# A nanobody against a YtkA-like domain

The surface we are going to look at belongs to a YtkA-like domain-containing protein from Mucilaginibacter. It consisted mostly of beta strands and their adjoining loops, with serines and charged side chains interspersed with a few hydrophobic ones. Every structure and binding outcome here came from a computational prediction, and none was measured in the laboratory.

Here is the target: MKKLLFLLLALVAVGAKAQGLKGTIDLKDSVINRSIPFEVAAGAKNLKYAVRADLTNGEATLTFTDPKGKKAGGFTLSSKTKGGGSERSKVESSESTSTPVAGTWNLAIKTEKATGRITYDIEVIKP

And here is the starting nanobody: QVQLQESGGGLVQPGGSLRLSCAASGTILGLRAMGWYRQAPGKERELVASIAGRSGVYYAESVEGRFTISRDNVKNTLYLQMNSLKPEDTAMYYCRDQSTFSWGQGTQVTVSS

In silico complex, binder last:
Amino acid sequence: MKKLLFLLLALVAVGAKAQGLKGTIDLKDSVINRSIPFEVAAGAKNLKYAVRADLTNGEATLTFTDPKGKKAGGFTLSSKTKGGGSERSKVESSESTSTPVAGTWNLAIKTEKATGRITYDIEVIKP
Amino acid sequence: QVQLQESGGGLVQPGGSLRLSCAASGTILGLRAMGWYRQAPGKERELVASIAGRSGVYYAESVEGRFTISRDNVKNTLYLQMNSLKPEDTAMYYCRDQSTFSWGQGTQVTVSS
Repeated sequence: MKKLLFLLLALVAVGAKAQGLKGTIDLKDSVINRSIPFEVAAGAKNLKYAVRADLTNGEATLTFTDPKGKKAGGFTLSSKTKGGGSERSKVESSESTSTPVAGTWNLAIKTEKATGRITYDIEVIKP
Repeated sequence: QVQLQESGGGLVQPGGSLRLSCAASGTILGLRAMGWYRQAPGKERELVASIAGRSGVYYAESVEGRFTISRDNVKNTLYLQMNSLKPEDTAMYYCRDQSTFSWGQGTQVTVSS
């Protein structure tokens, strides 16, 4: 734990202080309902999140919710296979919020028989 | 129900420019995930560009640097600025709300000398 903490401090030693959470979700005809909470400390300078979603089939809904339960962002993406090809749906989205509400934020990812990949990158910039 | 109407297609010489428009009604575009697709004769329909949120854009490799997607939420309209057009860009162009399966009827772009 303490050595891991030193490693994390080294990763944010340049410029502004940051905490991050990244993930990649590979989907193959997948139905998922994933909740990804992350904490924003009081006095945080900025909250950034980036989402890339690339579907060749199915549906994905991403919802970003602040600590008060309000929707702060998100989208739904759908795709289906037709004949000898598919209707690819791809989005790369980024959002930035200065002086974000302190507390637990949540990224909810729900899919319906989805094939493709979702990546997310959440970063909190501290004072 | 989202209704989408494309316009701005036409015949243009290689190297020329066109601006496609997609007027939406029945919903507010806002920050929705929207895309431009194209289908050339005998080819599968392909995603050309998409926009979502305040600043999220994606471009297919074949058009990056030449095409620019944008939207005007006052006019509730999605745009595709197409510069440096090539014969390979010849296709029917469609706009789509990526959160549904709703499509417009398309606008033809033909690039030939």

Residues are numbered sequentially along each chain, without an antibody numbering scheme. A script made each candidate by replacing residues in the best design so far, which I will call the parent.

## Across the three binding loops

The starting nanobody could not be placed reliably on the target, so its residues had no contacts we could trust. The first candidate carried Ser99Asn, a slightly longer polar side chain in CDR3. It ranked worse and was dropped. Its placement was also uncertain, which left no structural explanation.

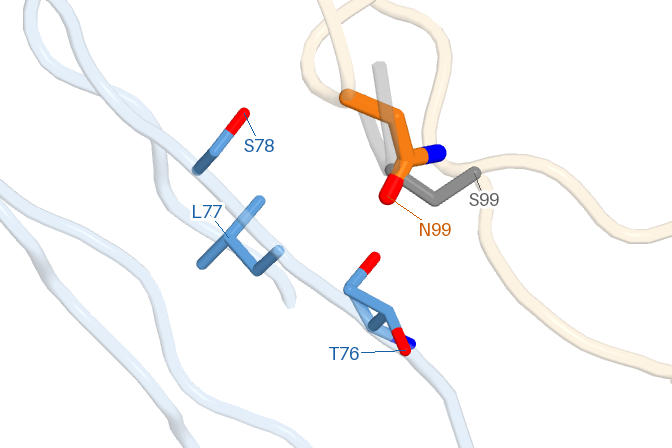
Ser99Asn is shown with target Thr76, Leu77 and Ser78, with the old side chain in gray, the new one in orange and target residues in blue. Throughout, dashed lines are the polar contacts of just the one model drawn; some don't hold up in repeat predictions, and the text doesn't count them.

Next came Gly56Tyr, which put an aromatic ring on a CDR2 glycine with no known partners. The calculation disfavored it, and no dependable pose emerged. Glycine allows unusual backbone angles, which the loop may have needed.

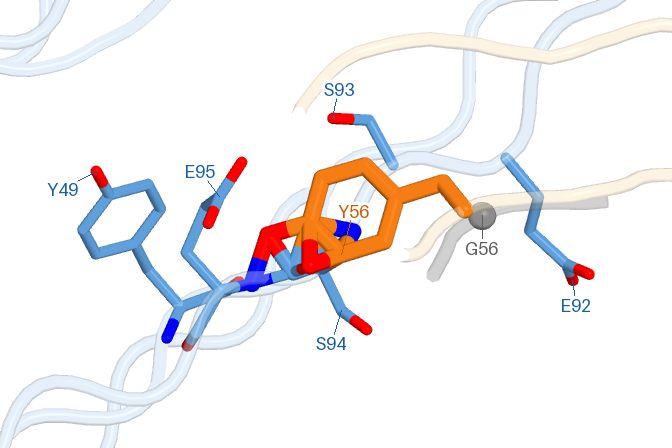
Gly56Tyr is shown with target Tyr49 and Glu92 through Glu95.

Ala52Trp, also in CDR2, exchanged a methyl group of unknown contacts for the largest side chain available. This candidate was predicted to bind worse. It found no clear position either, so crowding was only a possible reason.

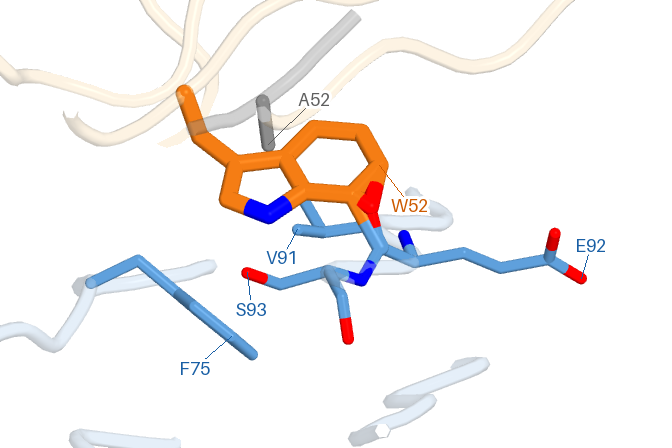
Ala52Trp appears with target Phe75, Val91, Glu92 and Ser93.

The fourth candidate returned to two of those unplaced residues, combining Gly56Val with Ser99His. It ranked below the parent. With the complex still uncertain, I could not divide the blame between the replacements.

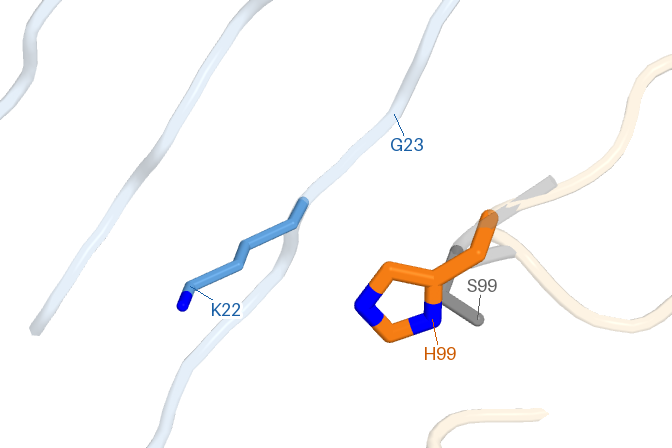
Ser99His is shown with target Lys22 and Gly23, with the old binder laid onto the new pose.

Ala52Glu gave the CDR2 alanine, still without defined neighbors, extra length and a negative charge. It was disfavored, and it yielded no trustworthy contacts. Taken with the tryptophan result, this suggested that position 52 preferred something small.

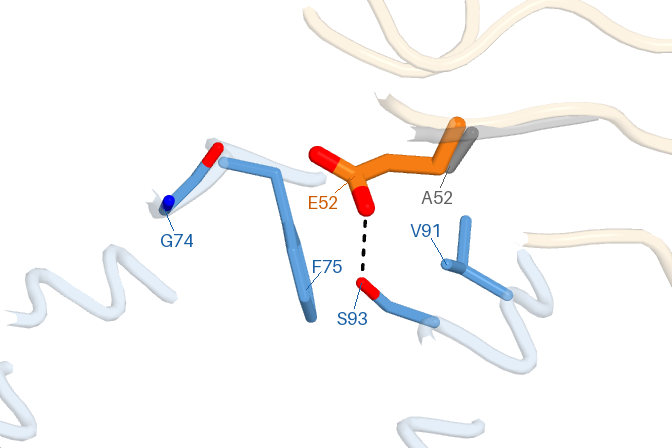
Ala52Glu appears with target Gly74, Phe75, Val91 and Ser93.

Ser50Ala removed a hydroxyl from the start of CDR2, where no partner had been established. Predicted binding was worse, and the pose remained unsettled. The hydroxyl may have been useful, though this candidate could not show how.

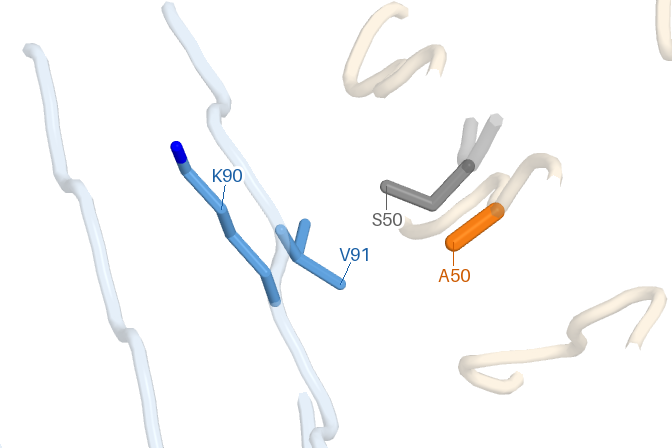
Ser50Ala is shown with target Lys90 and Val91.

Over in CDR1, Ala33His put a polar ring in place of another alanine with no assigned contacts. The candidate ranked worse, and its modelled position was too doubtful to tell us why.

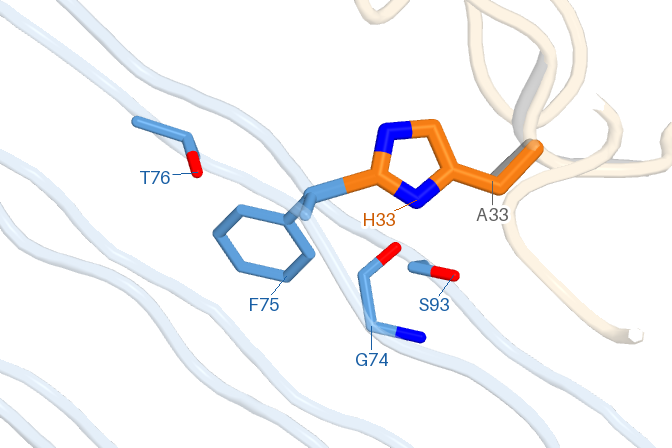
Ala33His appears with target Gly74, Phe75, Thr76 and Ser93, with the old binder superimposed on the new pose.

Then Arg54Gly and Val57Ile arrived together, removing a positive charge from CDR2 and enlarging a branched side chain, both without known partners. The calculation disfavored the pair. There was again no reliable interface to explain the result or separate their effects.

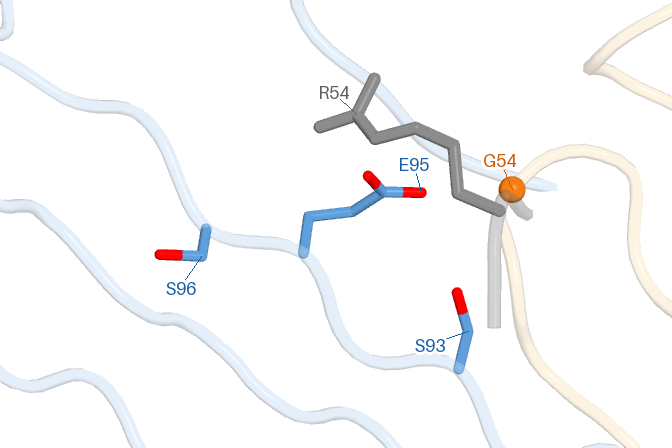
Arg54Gly is shown with target Ser93, Glu95 and Ser96.

Phe101Tyr added a hydroxyl to a CDR3 ring whose surroundings were likewise undefined. This candidate ranked better and became the parent. The nanobody now had a credible pose, with its Tyr101 resting against target Ser78, Ser79 and Lys80, where a strand ran into a loop. A ring with a polar tip plausibly suited that polar patch better than a purely hydrophobic one.

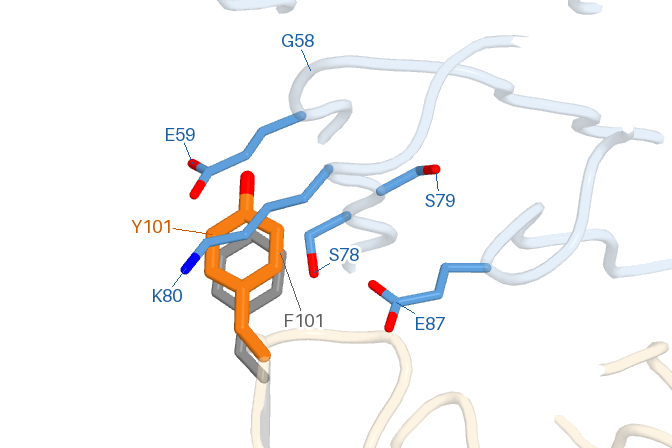
Phe101Tyr appears with target Gly58, Glu59, Ser78, Ser79, Lys80 and Glu87.

## CDR2 and the target strand from Lys90 to Glu95

In this parent, the nanobody's Ser50 made a hydrogen bond to the backbone of target Lys90. Ser50Tyr moved its hydroxyl to the far end of a large ring. The candidate ranked far worse and could no longer be placed with confidence. Since alanine had also been disfavored, the likely requirement was a hydroxyl on a short side chain.

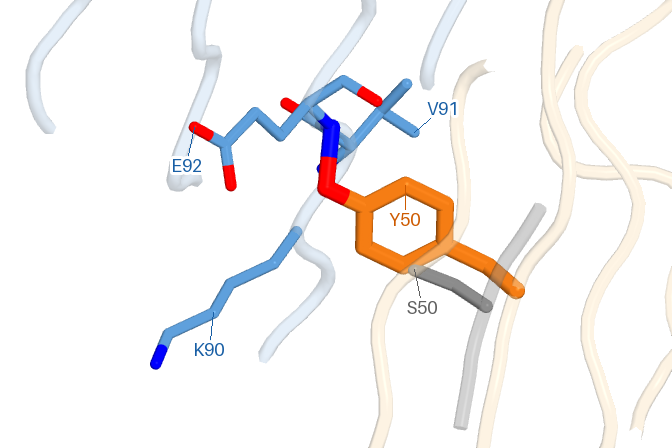
Ser50Tyr is shown with target Lys90, Val91 and Glu92.

Arg54Tyr replaced an arginine that lay against target Glu95, formed a salt bridge with it and hydrogen-bonded to it through its own backbone. The arginine also bonded to the backbone of target Ala72. This candidate was predicted to bind worse, and its pose became unreliable. Losing the charge pair was a plausible cause, consistent with the earlier candidate that had glycine here.

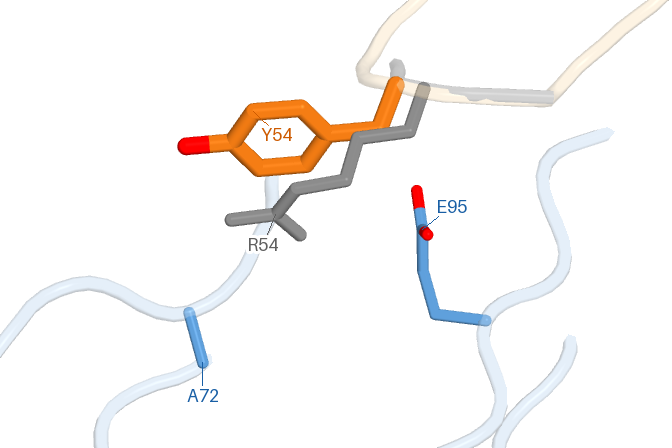
Arg54Tyr appears with target Ala72 and Glu95.

Next door, Ser55Met exchanged a serine that hydrogen-bonded to the backbone of target Ser94 for a long, nonpolar side chain. The calculation disfavored it and gave no clear placement. Perhaps this spot preferred a polar residue.

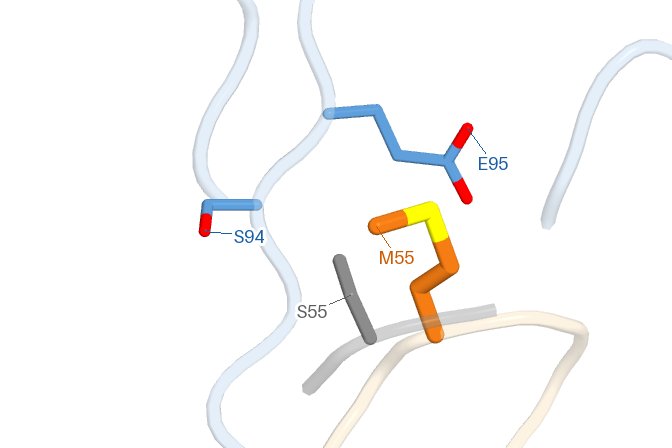
Ser55Met is shown with target Ser94 and Glu95.

## CDR3 and CDR2 across the target's strands

The parent still carried only Phe101Tyr when Gln98Met was tried in CDR3. The glutamine lay against target Ser89 and hydrogen-bonded to the backbone of target Lys90, while its own backbone bonded to the backbone and side chain of target Ser78.

The candidate was predicted to bind far better, and it became the parent. Met98 kept the bonds to target Ser78 and the contact with Ser89, gave up the bond to Lys90, and now nestled against target Leu77 and Val91. The likely lesson was that a flexible, nonpolar side chain covering those hydrophobic residues was worth more than the amide's hydrogen bond.

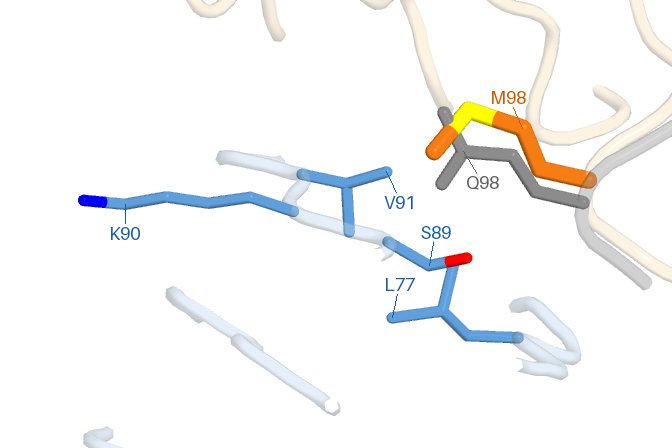
Gln98Met appears with target Leu77, Ser89, Lys90 and Val91.

Tyr58Phe and Tyr101Phe then took a hydroxyl from each of these loops. In CDR2, Tyr58 had leaned on target Lys90 and Glu92. In CDR3, Tyr101 had covered target Ser78, Ser79 and Lys80, and in this parent it also hydrogen-bonded to the Ser79 backbone.

The pair ranked worse, so both tyrosines stayed. The phenylalanines preserved the packing, but the bond to target Ser79 disappeared. That fitted the earlier preference for tyrosine at nanobody position 101, although the replacement at 58 could also have contributed.

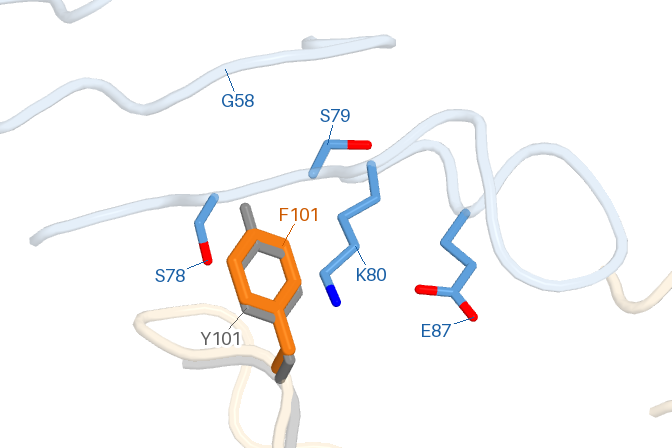
Tyr101Phe is shown with target Gly58, Ser78, Ser79, Lys80 and Glu87.

Ser55His and Val57Arg came together in CDR2. The serine had bonded to the backbone of target Ser94, and the valine had shared a backbone-to-backbone hydrogen bond with target Glu92.

The calculation favored this candidate, and both replacements were carried forward. The nanobody's His55 lay against target Ser94 and paired backbones with it, whereas its Arg57 only grazed target Glu92. Elsewhere, the backbone of nanobody Ala52 gained a hydrogen bond to target Ser93, and nanobody Tyr101 lost its bond to target Ser79. CDR2 may have settled differently along the strand, with histidine offering a polarity that methionine lacked, but neither replacement could be credited alone.

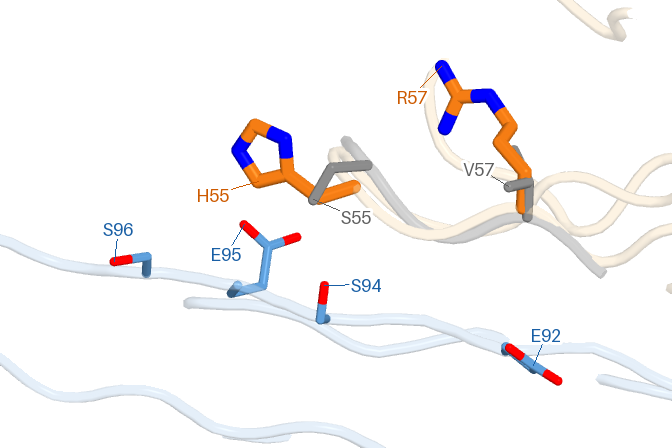
Ser55His and Val57Arg appear with target Glu92, Ser94, Glu95 and Ser96.

Another candidate combined Tyr58Phe with Ser99Asn. The tyrosine had rested on target Lys90 and Glu92, and the serine on target Thr76.

It ranked far worse and was set aside. Both new residues kept those neighbors, yet hydrogen bonds vanished between nanobody Ala52 and target Ser93, and between nanobody His55 and target Ser94. The local contacts did not explain so large a drop, though a shift along the strand might have. Each replacement had appeared in a disfavored candidate before, but neither was tested alone on this parent.

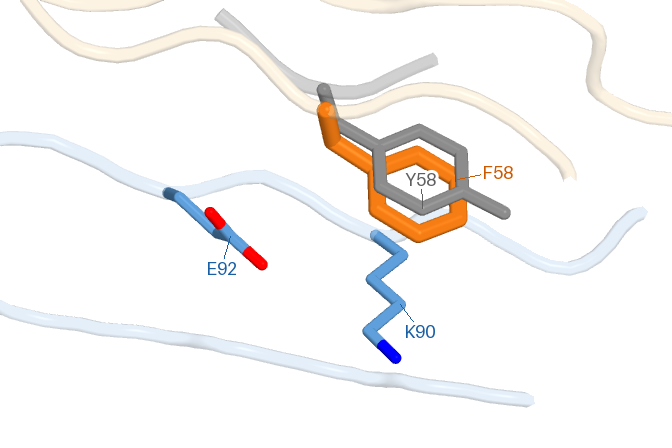
Tyr58Phe is shown with target Lys90 and Glu92.

## The interface as a whole

The best design overall carried Ser55His, Val57Arg, Gln98Met and Phe101Tyr. It ranked far better than the start, and its interface was predicted with confidence.

Here is its sequence: QVQLQESGGGLVQPGGSLRLSCAASGTILGLRAMGWYRQAPGKERELVASIAGRHGRYYAESVEGRFTISRDNVKNTLYLQMNSLKPEDTAMYYCRDMSTYSWGQGTQVTVSS

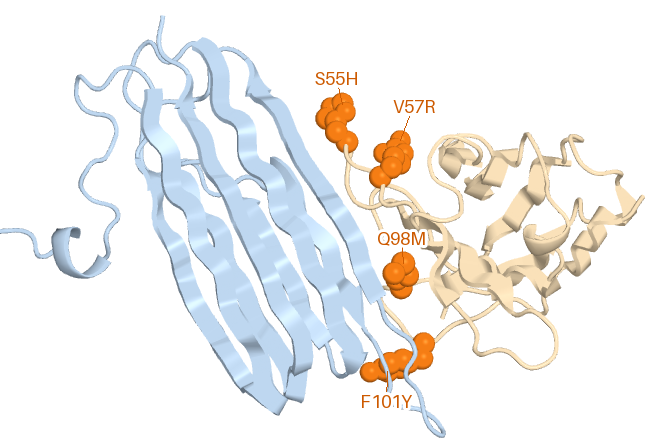
The whole final complex is shown with the target in pale blue, the binder in pale orange and the side chains that differ from the start as orange spheres.

So what did this target want from a binder? In CDR3, the predictions favored a flexible hydrophobic side chain at 98, reaching target Leu77 and Val91, and tyrosine at 101 against target Ser78 through Lys80. Target Ser78 was a hub for hydrogen bonds from the nanobody's Arg96 and the backbones of its Met98 and Thr100. Framework residues Tyr37, Leu47 and Trp103 met target Arg88, Lys90 and Glu87 respectively, though they were never varied.

In CDR2, the predictions favored a short hydroxyl-bearing residue at 50 for the backbone of target Lys90, a small one at 52 against target Phe75 and Val91, and arginine at 54 opposite target Glu95. Histidine at 55 and arginine at 57 were favored as a pair.

They argued against larger side chains at nanobody positions 33, 50, 52, 56 and 99, against methionine at 55 and, less certainly, against removing the hydroxyl of Tyr58. Overall, they favored placing hydrophobic side chains where the target offered hydrophobic partners, while preserving close hydrogen bonding along its strands.